Side-chain changes in a minibinder against a PemK/MazF family toxin

The target was a PemK/MazF family toxin from a type II toxin-antitoxin system of the Bacillaceae.

Target sequence: MKNKRGEIWYLEINGKRRPVVIISNDNMVVELDRLVATVTSQKARNEFDVVLEDWEKAGLTKPSVVRCSKINTVHYKELLYKIGKLQEQDLERVIKTIRSYF

Starting binder sequence: NRFREFLRSILEEFLENGKPFRFALRKLERDSSGVGKEISESDIRSARRVFREEDGEDDENDLRELLFILQVFAFLAEEQ

Backbone model:
Amino acid sequence: MKNKRGEIWYLEINGKRRPVVIISNDNMVVELDRLVATVTSQKARNEFDVVLEDWEKAGLTKPSVVRCSKINTVHYKELLYKIGKLQEQDLERVIKTIRSYF
Amino acid sequence: NRFREFLRSILEEFLENGKPFRFALRKLERDSSGVGKEISESDIRSARRVFREEDGEDDENDLRELLFILQVFAFLAEEQ
Repeated sequence: MKNKRGEIWYLEINGKRRPVVIISNDNMVVELDRLVATVTSQKARNEFDVVLEDWEKAGLTKPSVVRCSKINTVHYKELLYKIGKLQEQDLERVIKTIRSYF
Repeated sequence: NRFREFLRSILEEFLENGKPFRFALRKLERDSSGVGKEISESDIRSARRVFREEDGEDDENDLRELLFILQVFAFLAEEQ
């Protein structure tokens, strides 16, 4: 199973699990790694946090936010299991906001 | 994609040829125009500022940071 852009996965690092959304292109230069942004049920803190409109359709159980300033690379094996996938409108807003952060 | 192959070549030099991390960054800055993308020192500094070591220390920090930088530039190079 490929870890595709827009999918929401649980990531485990140092014994902590957190949901992330994959933002990298599926044909990245390092094909085994993915660029991800943190998903949280906490409230938005600043202009780089995207409040998800369709969080329930994305497979999340609570209203959620993507923290577009919390970006990291992960090896695909660190992605434990898929929660769901962002709807197109939410993904578009996330991608645009991440681009503006750099 | 020429740019993606360029990024891969930088990673391969770091991994296989034992080049220092700073050599990889210098090559990224100096040679990117040869593949049609302008990556400046300030662009690299901006990406490095975003990189974070959460939840402890990692002996492979240079590799993780290089991968992050390369993935960010691959992401930013996508057409809108």

All structures and effects on binding described here were predicted by computation, and none was measured in a laboratory.

The first candidate combined R49→G and D55→N in the binder's third helix, and the pair was predicted to strengthen binding. Position 49 had no stable contact with the target before or after. D55 had only grazed target N14, whereas the neutral amide of N55 hydrogen-bonded to target N72. Binder E54 also settled against target K70, and binder R64 gained hydrogen bonds to target N72 and the T73 backbone, although binder F75 lost its packing on target L35. Neither mutation was tried alone, so the gain belonged to the pair. Both entered the baseline, the best design so far.

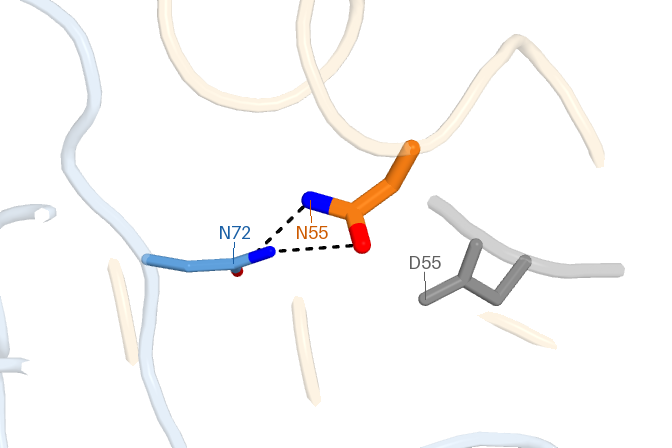
D55→N beside target N72, with the old binder laid onto the new pose, the old side chain gray, the new one orange and the target residue blue. Here and below, any dashes link polar atoms that lie close in one sampled model; the text follows the consensus of the predictions, so the two can differ.

F51→I, also in the third helix, ranked far lower. The phenylalanine had merely brushed target N72, yet with isoleucine no reliable bound arrangement emerged. So slight a contact did not explain the loss, though the ring may have helped to support the binder's own structure. The baseline was kept.

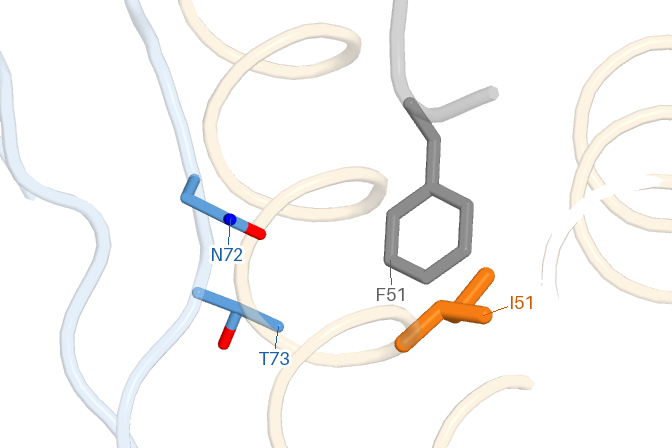
F51→I laid onto the earlier pose, with target N72 and T73.

In the fourth helix, F68→Y was predicted to weaken binding greatly. F68 had rested against target L35, I71, N72 and T73, and the tyrosine variant could not be placed with confidence. Tyrosine adds only a hydroxyl, which suggested that this site lacked either room or a hydrogen-bond partner at the tip of the ring. Phenylalanine stayed.

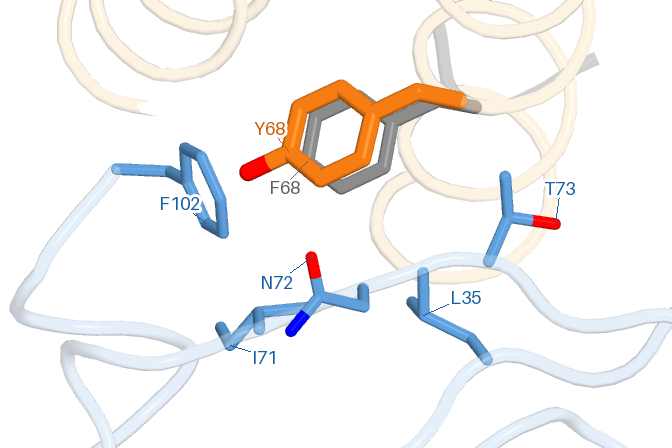
F68→Y among target L35, I71, N72, T73 and F102.

With F75→Y and L76→F together at the end of the fourth helix, predicted affinity was much lower. F75 had lain against target R5, I95, I98 and R99, L76 had touched target F102, and the backbone of each had hydrogen-bonded to target R99. The double mutant gave no dependable complex and was dropped. Added polarity at 75 or added bulk at 76 could have been responsible, and this candidate did not separate them.

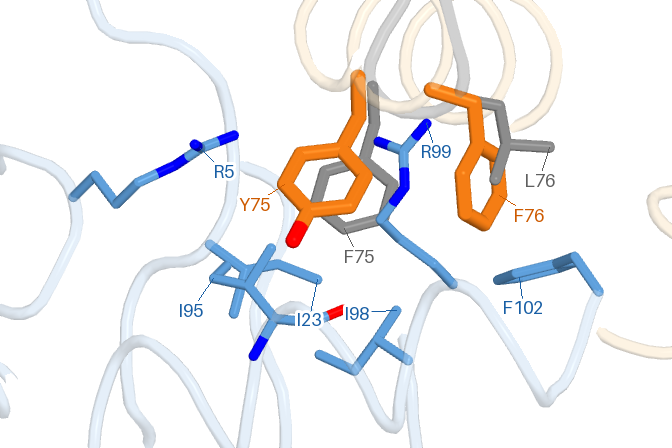
F75→Y and L76→F laid onto the earlier pose, with target R5, I23, I95, I98, R99 and F102.

R8→L, in the first helix, was predicted to be harmless, ranking about level with the baseline. The arginine had packed against target V29, while leucine found no lasting partner. Contacts of binder L67 with target V30 and binder Q71 with target M28 also disappeared, apparently at little cost. The mutation offered no advantage and was not carried forward.

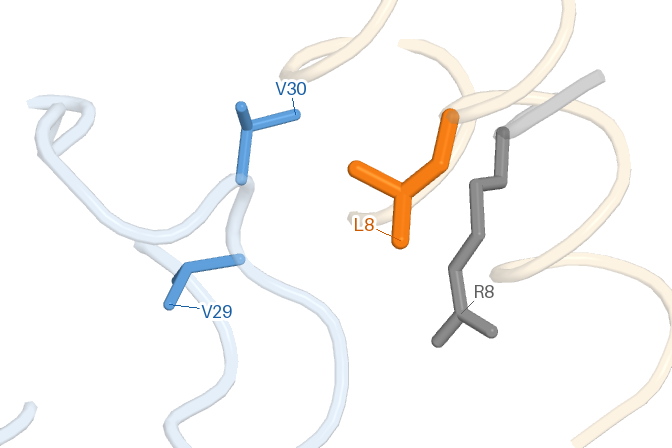
R8→L near target V29 and V30.

The third-helix mutation V50→M was predicted to be very harmful. Valine had sat against the rings of target Y101 and F102, and with methionine the binder's position became uncertain. A compact side chain probably suited this close approach better than a long, flexible one, even though both are hydrophobic. V50 was retained.

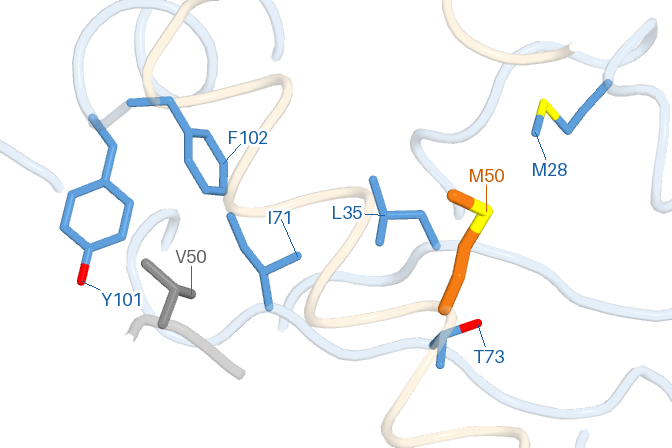
V50→M laid onto the earlier pose, with target M28, L35, I71, T73, Y101 and F102.

On its own, F75→Y ranked far below the baseline. The tyrosine kept the contacts with target I95, I98 and R99, exchanged target R5 for I23 and L35, and hydrogen-bonded to the target I95 backbone. However, the binder shifted: its R8 left target V29, its R64 lost the bond to target N72, and its Q71 lost the bond to the target D33 backbone. Accommodating the hydroxyl seemed to cost more across the interface than the new bond returned. This mutation was thus sufficient for a large loss without L76→F, and it was discarded.

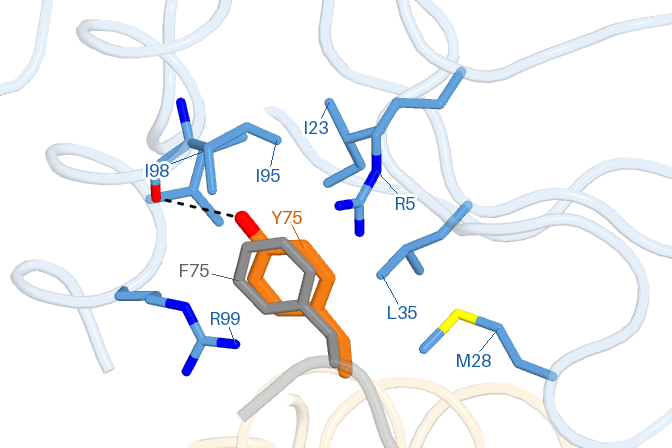
F75→Y among target R5, I23, M28, L35, I95, I98 and R99.

Predicted affinity was far lower for F68→R. The ring's packing on target L35 and I71 through T73 gave way to a complex too uncertain to interpret. A charged group is costly to withdraw from water, which probably made arginine a poor match for this partly hydrophobic surface. The baseline stood.

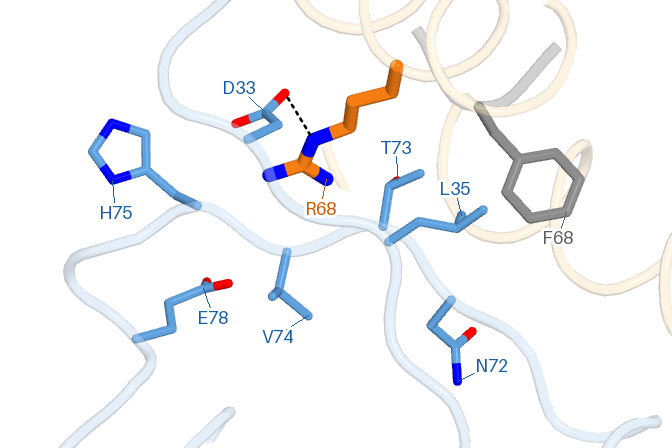
F68→R with target D33, L35, N72, T73, V74, H75 and E78.

E54→L, in the third helix, was predicted to weaken binding. Glutamate had both lain against target K70 and formed a salt bridge with it. Leucine kept the packing and reached target I71, and binder Q71 gained contact with target T73. The salt bridge was gone, however, as were the bonds from binder R64 to target N72 and the T73 backbone. Extra packing apparently did not repay the lost polar interactions, and E54 remained.

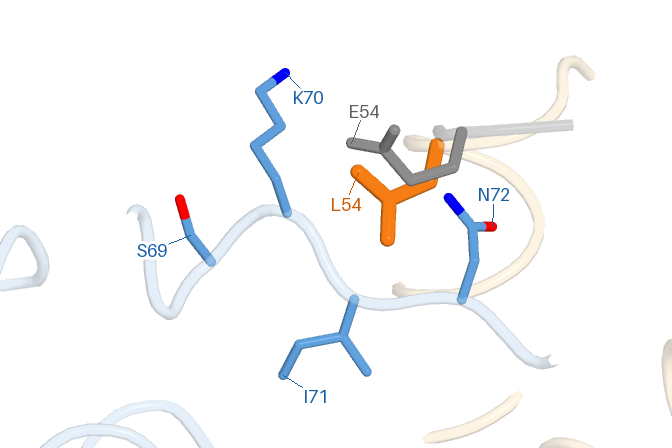
E54→L beside target S69, K70, I71 and N72.

The candidate carrying F51→Y ranked higher and became the baseline. Tyrosine, like phenylalanine before it, made only glancing contact with target N72, so the contacts did not account for the gain. Taken with the isoleucine result, it suggested that this third-helix position favored an aromatic ring and had room for a hydroxyl.

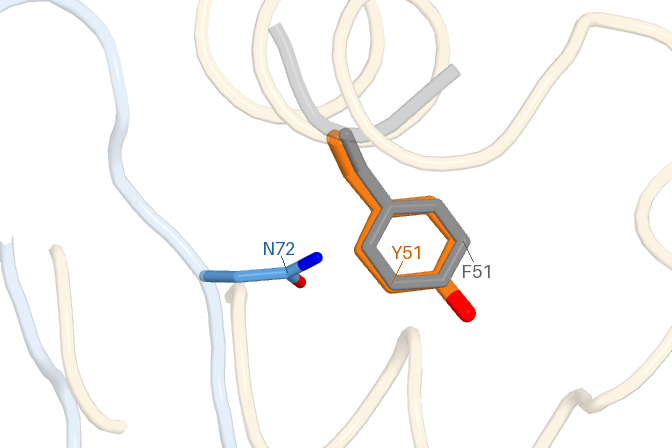
F51→Y beside target N72.

L11→K in the first helix, paired with F68→M in the fourth, was predicted to weaken binding sharply. L11 had lightly touched target V30 and E31, and lysine held no steady contact. M68 kept target I71 and T73 but lost L35 and N72. The binder moved, bringing its E41 onto target M28 and its R48 against target E31 and into a salt bridge with target D33. Meanwhile binder V50 left target Y101 and F102, and binder E54 no longer packed on target K70. Loss of the ring was a plausible cause, but neither mutation was isolated, and neither was kept.

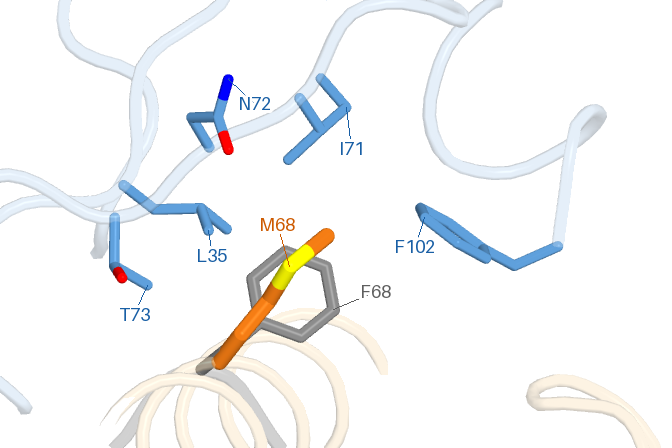
F68→M among target L35, I71, N72, T73 and F102.

F68→T ranked much lower and was set aside. Where phenylalanine had spanned target L35, I71, N72 and T73, threonine yielded no trustworthy binding mode. Its short, polar side chain was probably unable to cover the same surface.

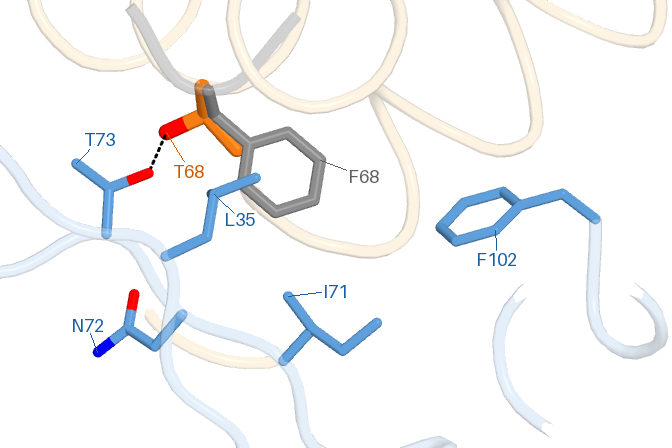
F68→T with target L35, I71, N72, T73 and F102.

One turn along the fourth helix, V72→Y was predicted to be strongly harmful. Valine had fitted against target L35 and F102, and the variant had no well-defined position on the target. The much larger side chain may have crowded a space suited to a small hydrophobic group. Valine was kept.

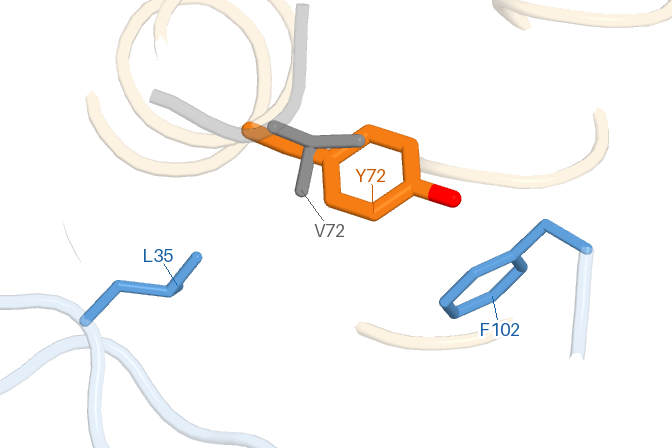
V72→Y beside target L35 and F102.

For F75→M, predicted affinity was far lower. In this baseline the ring had nestled among target I23, I95, I98 and R99, and methionine left the complex unresolved. Together with the tyrosine result, this implied that the site favored a side chain both broad and nonpolar. F75 stayed in place.

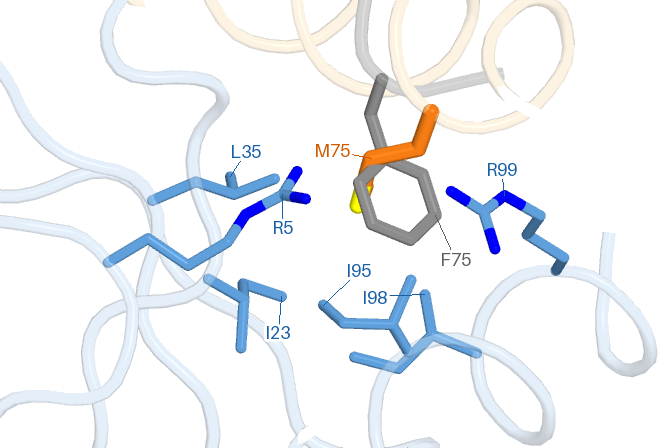
F75→M among target R5, I23, L35, I95, I98 and R99.

S46→R, in the third helix, was predicted to be helpful. Serine had scarcely reached target F102, whereas arginine lay against that ring and hydrogen-bonded to the backbone of target Y101. Its length probably let it span the gap, offering both a packing surface and a hydrogen-bond donor. Elsewhere, binder L7 gained contact with target V29 and binder R8 bonded to the target M28 backbone, while binder E78 lost its hydrogen bond to target N25. R46 joined the baseline.

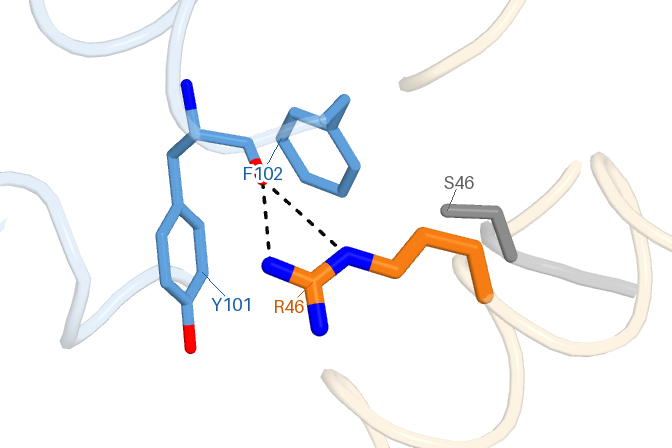
S46→R beside target Y101 and F102.

At the binder's C-terminus, Q80→E ranked lower. Glutamine had leaned on target R99, but glutamate made no persistent contact, and binder R8 lost its bond to the target V29 backbone. A negative charge near an arginine thus produced no salt bridge, perhaps because a carboxylate on a mobile tail was better satisfied by water. Q80 was retained.

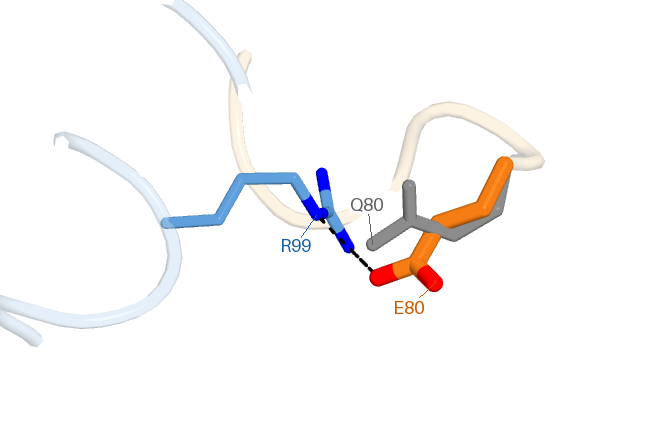
Q80→E near target R99.

V72→Y, tried on the baseline that now contained R46, was predicted to weaken binding greatly. This time the contacts could be read: tyrosine touched target F102 but lacked valine's packing on target L35. Binder F68 lost target I71 and binder R8 lost its bond to the target V29 backbone, although binder E78 regained its bond to target N25. The disturbance of neighboring F68 was consistent with crowding, and the mutation was again rejected.

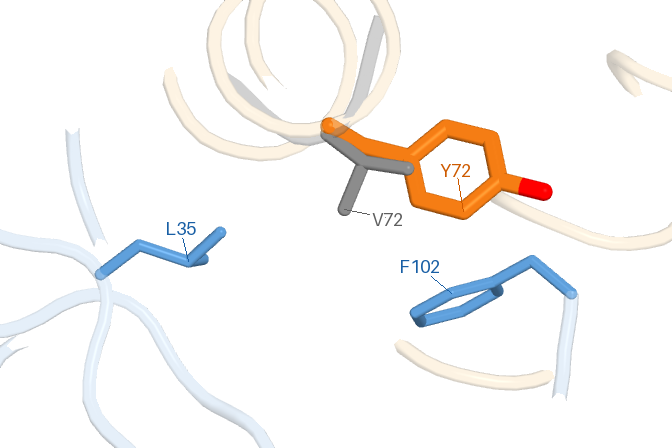
V72→Y with target L35 and F102.

With F68→L, the design ranked far lower. Leucine held on to target N72 and T73 but lost the hydrophobic pair L35 and I71. Binder V72 also parted from target L35, and binder R8 lost its bond to the target V29 backbone. New contacts of binder V50 with target I71 and binder E78 with target N25 did not compensate. Hydrophobic character without the ring's reach appeared insufficient, and the baseline was unchanged.

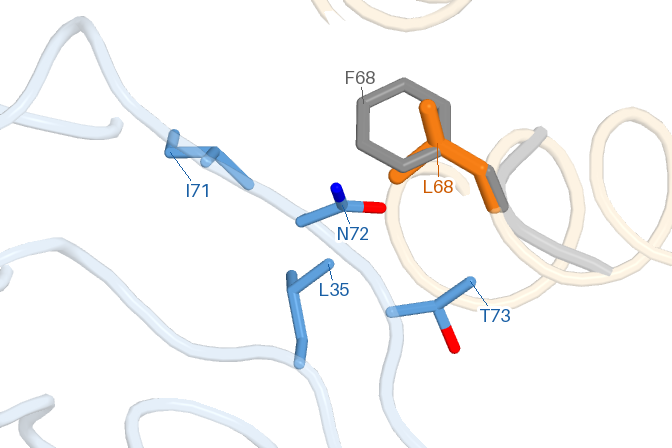
F68→L among target L35, I71, N72 and T73.

F68→N was predicted to be severely harmful and was not adopted. No credible pose replaced the one in which phenylalanine covered target L35, I71, N72 and T73. A small, polar amide presumably supplied neither the area nor the nonpolar surface of the ring.

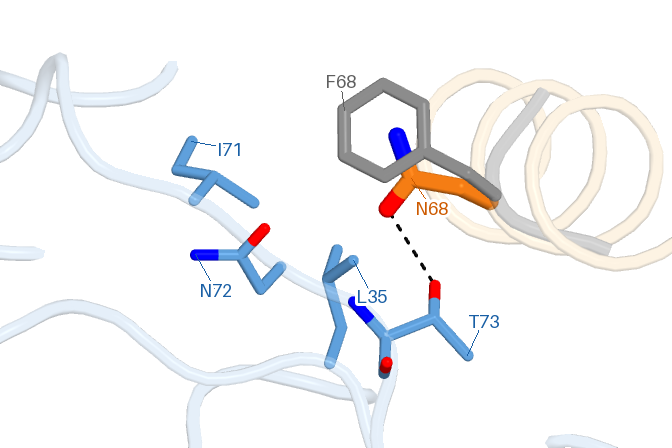
F68→N with target L35, I71, N72 and T73.

The best design overall carried S46→R, R49→G, F51→Y and D55→N. It ranked far higher than the starting binder, and its interface was predicted with confidence.

Final binder sequence: NRFREFLRSILEEFLENGKPFRFALRKLERDSSGVGKEISESDIRRARGVYREENGEDDENDLRELLFILQVFAFLAEEQ

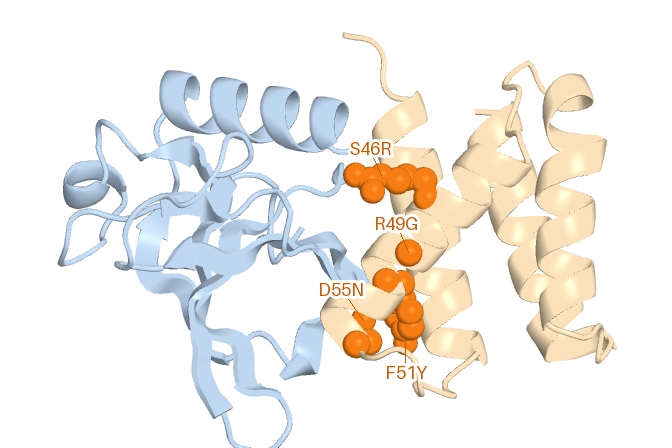
The whole final complex, with the target pale blue, the binder pale orange and the side chains that differ from the start shown as orange spheres.

Against this target, the predictions favored a closely fitted hydrophobic center. It consisted of phenylalanine at binder position 68, against target L35 and I71 through T73, and phenylalanine at 75, against target L35, I95, I98 and R99. Compact valines completed it, at 50 against target Y101 and F102 and at 72 against target L35 and F102. Every replacement tried at these positions ranked far lower, which argued against removing either ring, adding a hydroxyl to it, or enlarging either valine.

Around that center, the predictions favored polar side chains with definite partners: arginine at binder position 46 for target Y101 and F102, glutamate at 54 for target K70, and glutamine at 80 for target R99. Asparagine at 55, bonded to target N72, was favored in combination with glycine at 49. Tyrosine ranked best at 51, for reasons the contacts did not reveal, while position 8 tolerated leucine. The changes to avoid in this outer region were isoleucine in place of the ring at 51, trading the salt bridge at 54 for hydrophobic packing, and an acidic side chain at 80.